# Designing a minibinder for a Lactobacillus PqqD family protein

The target is a PqqD family protein from Lactobacillus.

Target sequence: MNFNSKLIKNPMYKIRSFNDQKYLFSSTKAYKINQTAAFVWDELSKSPTYDKLYTALIEEYKNTDQKILRDDLEALINTYIKIGAVMALGD

Starting binder: SEEEKEKIKKRVDKIVDKVEKEVREDIKNGNYKYELFGIGNDKPLDYDDDNSIKAFKNFVLEAYEDSGKPDEALELLREVLFEIYLEELQ

In silico complex, binder last:
Amino acid sequence: MNFNSKLIKNPMYKIRSFNDQKYLFSSTKAYKINQTAAFVWDELSKSPTYDKLYTALIEEYKNTDQKILRDDLEALINTYIKIGAVMALGD
Amino acid sequence: SEEEKEKIKKRVDKIVDKVEKEVREDIKNGNYKYELFGIGNDKPLDYDDDNSIKAFKNFVLEAYEDSGKPDEALELLREVLFEIYLEELQ
Repeated sequence: MNFNSKLIKNPMYKIRSFNDQKYLFSSTKAYKINQTAAFVWDELSKSPTYDKLYTALIEEYKNTDQKILRDDLEALINTYIKIGAVMALGD
Repeated sequence: SEEEKEKIKKRVDKIVDKVEKEVREDIKNGNYKYELFGIGNDKPLDYDDDNSIKAFKNFVLEAYEDSGKPDEALELLREVLFEIYLEELQ
């Protein structure tokens, strides 16, 4: 993944809260997402680079090992790209 | 336009009404087990792409098991699908 590419949300995906749980919907799918994925989804509204997104994540989760956060963020963004929820621009 | 919004409403209502019918049948038959594919750590991602009704049904069944309020979950689904199809027009 190019760390300088901007990450853009697909406007066809919408996040909702129900019964204290977070869900991401598309026209064909419903995904249950955890709090970290929801935080990252909200930060993606700023169309950040991967590096800026990582910086926001470590500031939010100061009590978690940075290697764990980096690995989790990479997997999460790859998942969002795979399902079509996020696009990397600048390539 | 108001005509395009009405077409979207009918499309959404058709999907949600089918989901509601299937959910009510599963509840009647005692089929309360379900699984959603999660996003984040350790959750499988892959869905069967041939059945979007199954994905939405699983959301409503989870809501039923958690709260006993499938009608509220169905209304949330109706609202969010309307917004998604409205984005499709743009």

All structures and binding effects here are computed estimates that only experiments could confirm.

## The third helix and the loop before it

Problem: What does E87V, in the binder's third helix, do to binding?

Solution: The variant is predicted to bind far more weakly than the starting design. Binder E87 rests against target P11 and K14 and forms a salt bridge with the lysine. Valine is short and uncharged, so it cannot keep that bridge, and the model finds no reliable placement for the binder.

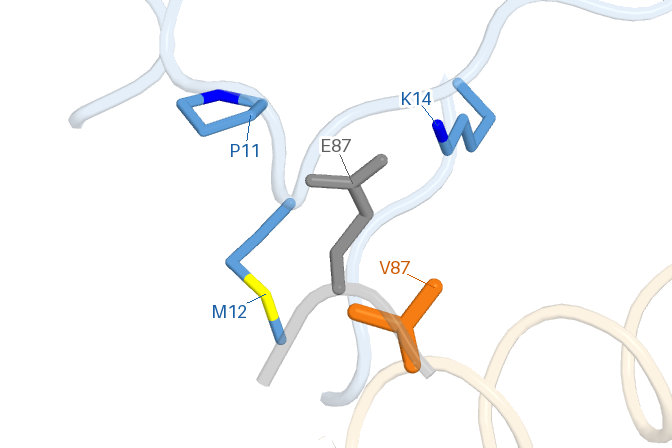
E87V near target P11, M12 and K14, with the old side chain in gray, the new one in orange and target residues in blue. The close-ups each come from a single predicted structure, whose polar contacts are dashed; the text follows the consensus of the predictions, so the two can differ.

Problem: How does E87A fare at the same position?

Solution: It is also expected to hurt greatly, and the binding mode is again uncertain. Alanine suits a helix much better than valine does, so poor helix formation is unlikely to explain both results. The shared loss of glutamate's reach and charge is the likelier cause.

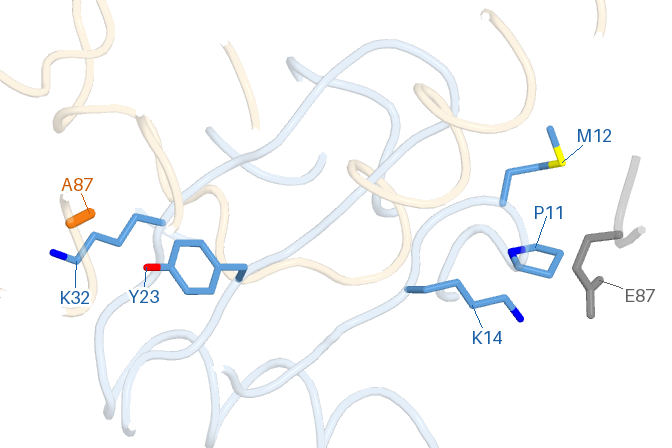
E87A laid onto the earlier design's pose, with target P11, M12, K14, Y23 and K32.

Problem: What is the effect of K69R, in the loop before this helix?

Solution: Predicted binding is about the same, and the starting design stays. Binder K69 only grazes target F18, whereas arginine lies against the ring. Elsewhere, the backbones of binder I39 and G40 gain hydrogen bonds to target N34, but these extra contacts bring no clear benefit.

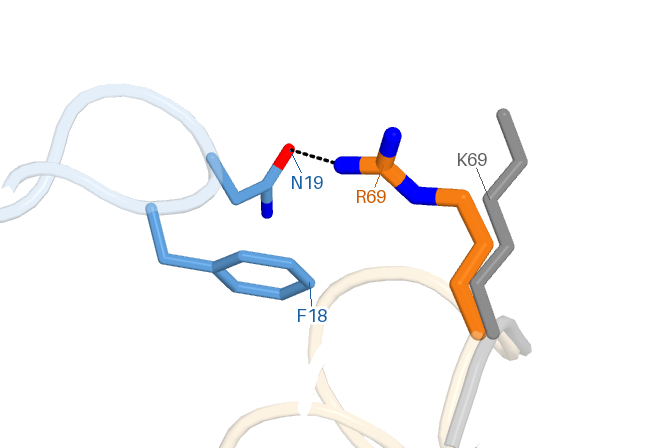
K69R beside target F18 and N19.

Problem: What happens when L77G and E83L are made together in the third helix?

Solution: By the model, the variant is far less likely to bind. Binder L77 originally touches target F25, and binder E83 forms a salt bridge with target R16. The variant has no dependable bound arrangement. Glycine removes a hydrophobic side chain and leucine removes a charge, so either could be responsible.

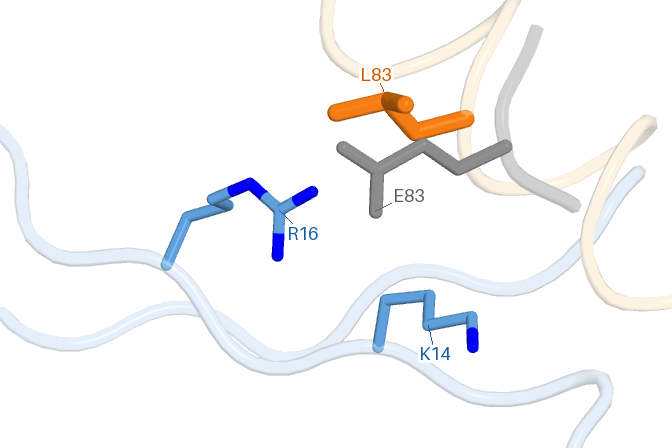
E83L laid onto the earlier design's pose, with target K14 and R16.

## The helices facing the target's strands

Problem: How does A55L, in the binder's second helix, affect the design?

Solution: It is expected to help, and the variant becomes the best design so far. Alanine only skims target T28, K29 and A30, while leucine reaches far enough to settle against K29. Lysine has a long hydrocarbon stem beneath its charge, which plausibly suits leucine. The backbone of binder G40 also gains a hydrogen bond to target N34.

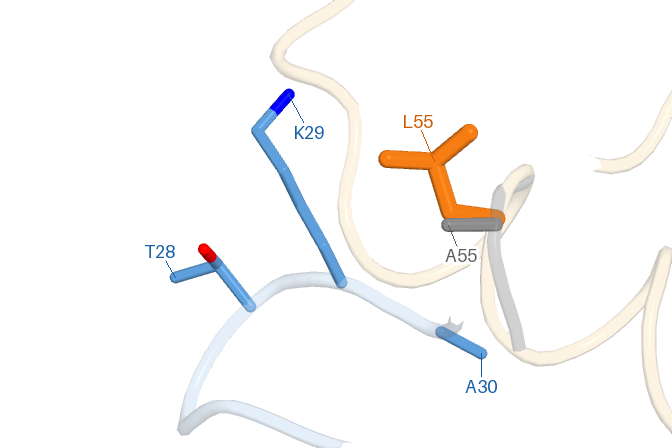
A55L beside target T28, K29 and A30.

Problem: With A55L carried forward, what does E72Y do in the third helix?

Solution: This variant is predicted to bind worse, so glutamate stays. Both side chains lie against target F18. Pairing aromatic rings can be favorable, but tyrosine gains no new partner here, and the contacts do not explain the decline.

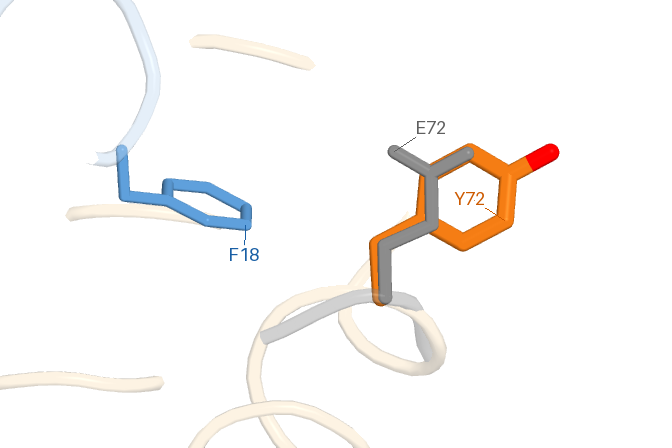
E72Y next to target F18.

## The long loop and the second helix

Problem: What follows from I39T, in the binder's long loop?

Solution: Predicted binding becomes far weaker. Binder I39 nestles among target Y31, I33 and Y80, while its backbone hydrogen bonds to those of target K32 and N34. Threonine retains only a faint contact with K32. Being smaller and more polar, it probably fills this hydrophobic site poorly and lets the backbone pairing slip.

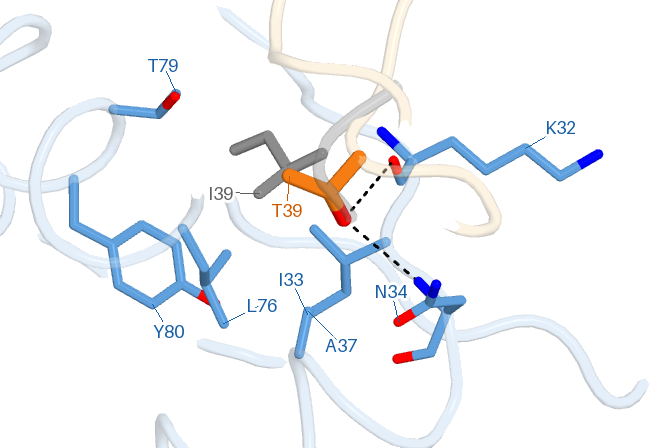
I39T among target K32, I33, N34, T79 and Y80.

Problem: How does L45I in the loop fare alongside E83L in the third helix?

Solution: The pair is expected to hurt badly. In the best design so far, binder L45 touches target T79 and binder E83 pairs with target R16. The variant cannot be placed with any certainty. Both variants containing E83L fare poorly, which casts suspicion on the lost salt bridge, but neither isolates that substitution.

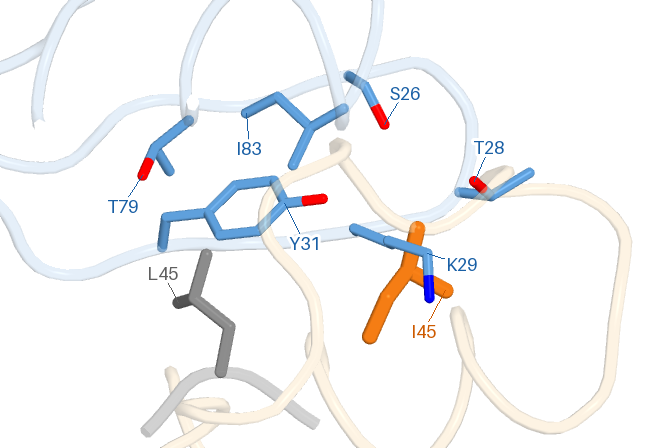
L45I laid onto the earlier design's pose, with target residues including K29, Y31, T79 and I83.

Problem: What comes of combining G38T in the loop with F56Y in the second helix?

Solution: The variant is predicted to bind more tightly, and both substitutions join A55L in the best design so far. Binder G38 hardly reaches target K32, whereas threonine sits against both K32 and I33. Binder F56 lies along target S27, T28 and K29. Tyrosine instead contacts target F25 and A30 and hydrogen bonds to the backbone of S26, S27 and T28, a good chemical match for its added hydroxyl.

Elsewhere, binder N41 gains a hydrogen bond to target N34, and binder D48 a salt bridge with target K29. Binder L45 trades its contact with target T79 for a backbone hydrogen bond to target K82. Because the substitutions arrive together, neither can take the credit alone.

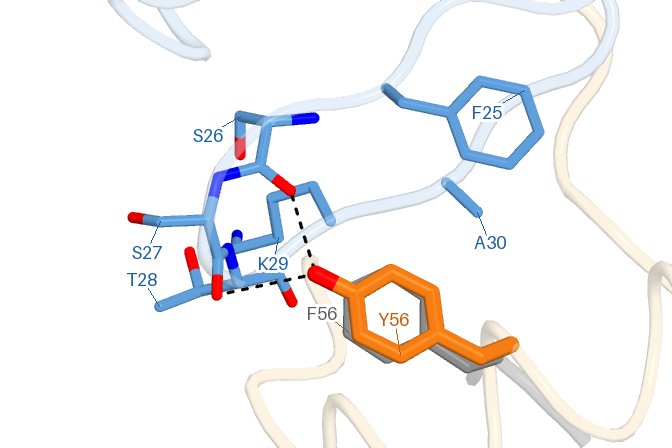
F56Y beside the target stretch from F25 to A30.

## Around target F18, F25 and S27

Problem: What does L76G do in the middle of the binder's third helix?

Solution: It makes binding far less likely, by the model. Binder L76 spans target R16, F18 and F25, while glycine keeps no lasting contact with the target. Losing the side chain probably leaves a gap over the aromatic rings, and glycine may also loosen the helix.

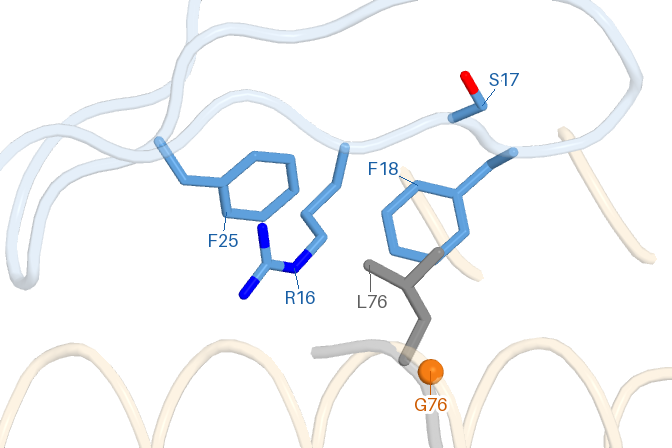
L76G facing target R16, S17, F18 and F25.

Problem: Further along that helix, what is the effect of Y85F?

Solution: The variant is predicted to bind worse. Either ring touches target S27, so the differences lie elsewhere. Binder D48 loses its salt bridge with target K29, and binder Y56 and F59 lose contact with target F25 and F18, respectively. New contacts, including a backbone hydrogen bond from binder D66 to target N19, apparently do not compensate. How removing the hydroxyl causes this is unclear.

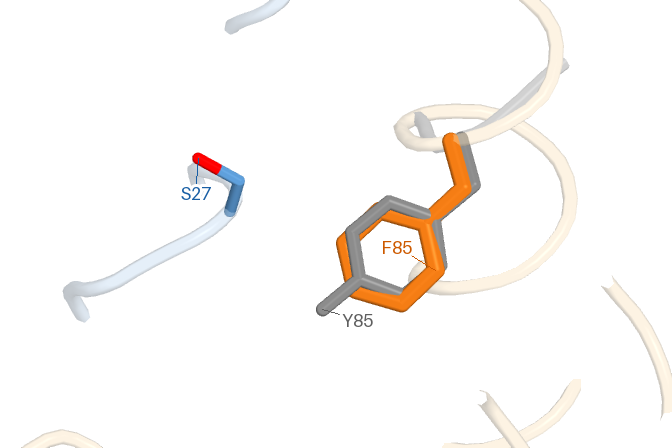
Y85F next to target S27.

Problem: How does the design respond to K69V, in the loop before the third helix?

Solution: This substitution is expected to hurt severely. Binder K69 merely brushes target F18, yet with valine the model cannot settle on a complex. So slight a contact does not explain the result. Since arginine was tolerated earlier, the loop may need a long or positively charged residue to hold its shape.

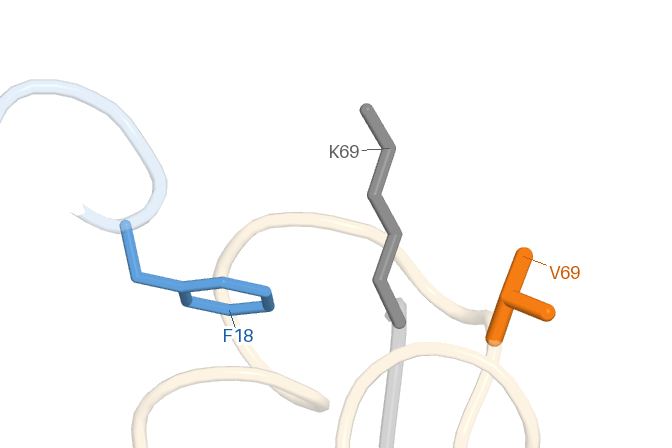
K69V near target F18.

Problem: What happens with Y56D in the second helix?

Solution: The variant is predicted to bind much more weakly. Tyrosine's contacts across target F25 to A30 disappear, and aspartate finds no stable partner. The binder shifts, and its T38, N41 and L45 lose their respective contacts with target I33, N34 and K82. Aspartate can form hydrogen bonds, but probably lacks the reach and nonpolar surface this site needs.

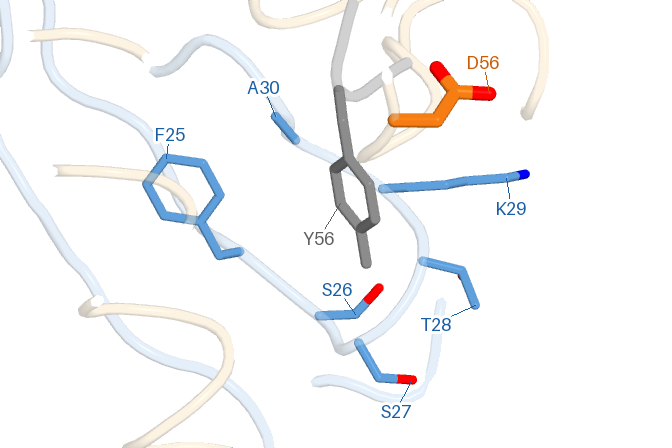
Y56D with target F25, S26, S27, T28, K29 and A30.

Problem: What does L76F do in the binder's third helix?

Solution: Predicted binding is worse, though less so than with glycine. Phenylalanine keeps leucine's contacts with target R16, F18 and F25 and adds S17. Target K14 gains contact with binder E87 but loses binder V80, and binder Y56 loses its hydrogen bond to target T28. The larger ring may nudge its neighbors out of place, suggesting that leucine is close to the size this site prefers.

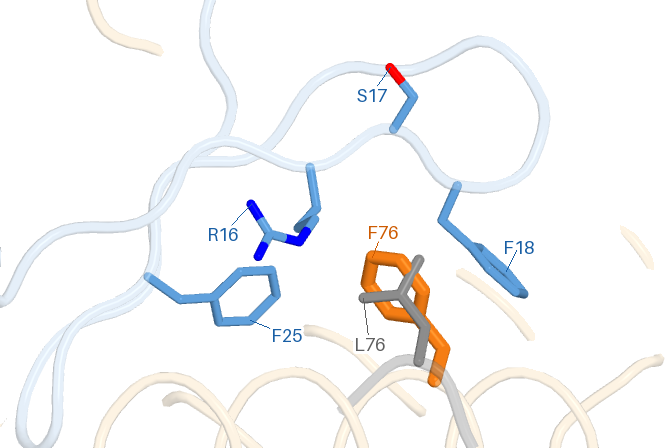
L76F facing target R16, S17, F18 and F25.

## The loop along target Y31 to N34

Problem: How do I39L in the loop and E72V in the third helix fare together?

Solution: By the model, this variant is much less likely to bind. Binder L39 keeps the backbone pairing and most of isoleucine's contacts but loses target T79, while binder V72 still touches target F18. Binder T38 parts from target I33, and the links from binder L45 to target K82 and binder D48 to target K29 break. Leucine's different branching may unsettle the loop, but replacing binder E72 was also unfavorable before, so the cause remains open.

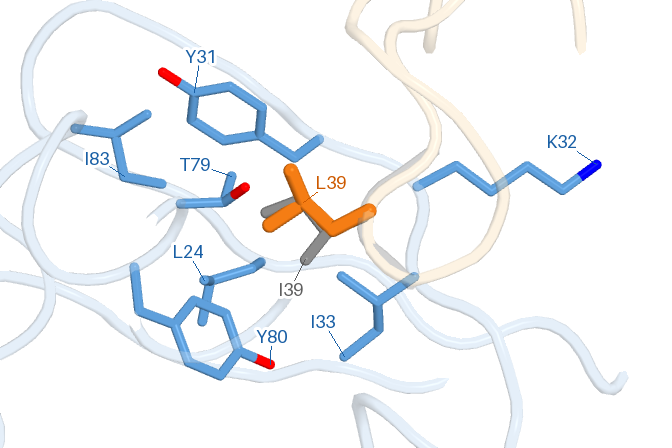
I39L among target Y31, K32, I33, T79 and Y80.

Problem: What is the result of L36F and G40F, both in the long loop?

Solution: The pair is predicted to bind far worse. At binder position 36, phenylalanine keeps target Y23 and K32 but loses A30. At position 40, it leans on target N34 where glycine made a backbone hydrogen bond. Binder I39 and N41 also lose their hydrogen bonds to N34, and binder T38 loses target I33, although binder Y56 gains contact with target T28 and K29. Added bulk may pry the loop away, but the two substitutions cannot be judged separately.

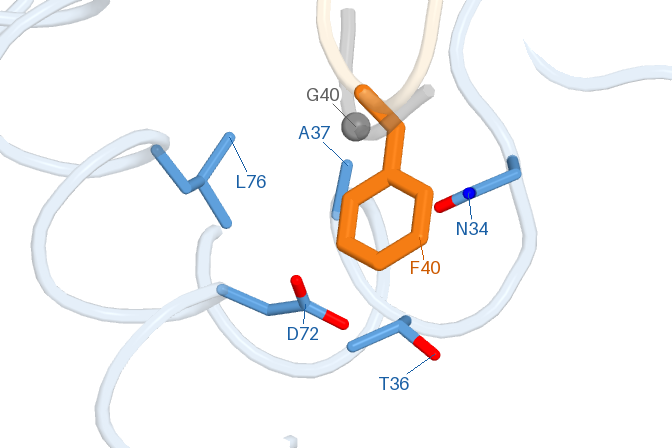
G40F near target N34, T36, A37, D72 and L76.

## The whole interface

The best design overall carries G38T, A55L and F56Y. It is predicted to bind far better than the starting design, and the model is confident of its interface.

Final binder: SEEEKEKIKKRVDKIVDKVEKEVREDIKNGNYKYELFTIGNDKPLDYDDDNSIKLYKNFVLEAYEDSGKPDEALELLREVLFEIYLEELQ

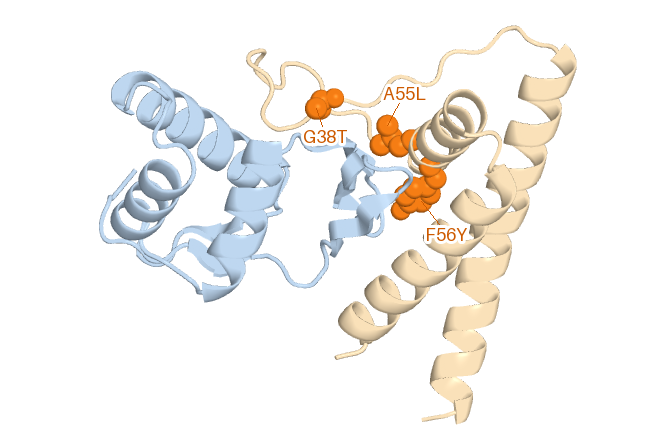
The final complex, with the target in pale blue, the binder in pale orange and side chains that differ from the start as orange spheres.

The predictions favor a binder loop that pairs its backbone with target K32 and N34 and sets isoleucine at position 39 against target Y31, I33, T79 and Y80. In the second helix, they favor leucine at 55 against target K29 and tyrosine at 56 reaching the backbone of target S26 to T28, the tyrosine having been introduced together with threonine at 38.

Along the third helix, they favor a medium-sized hydrophobic residue, leucine, at 76 over target F18 and F25, and glutamate at 87 opposite target K14. Glutamate at 83 opposite target R16 probably matters too. Binder E72, Y85 and a long basic residue at 69 are also preferred, for less obvious reasons.

The changes to avoid, by the model, are removing those salt bridges, putting small side chains at binder positions 39, 56 or 76, and adding aromatic bulk at 76 or at 36 and 40 together.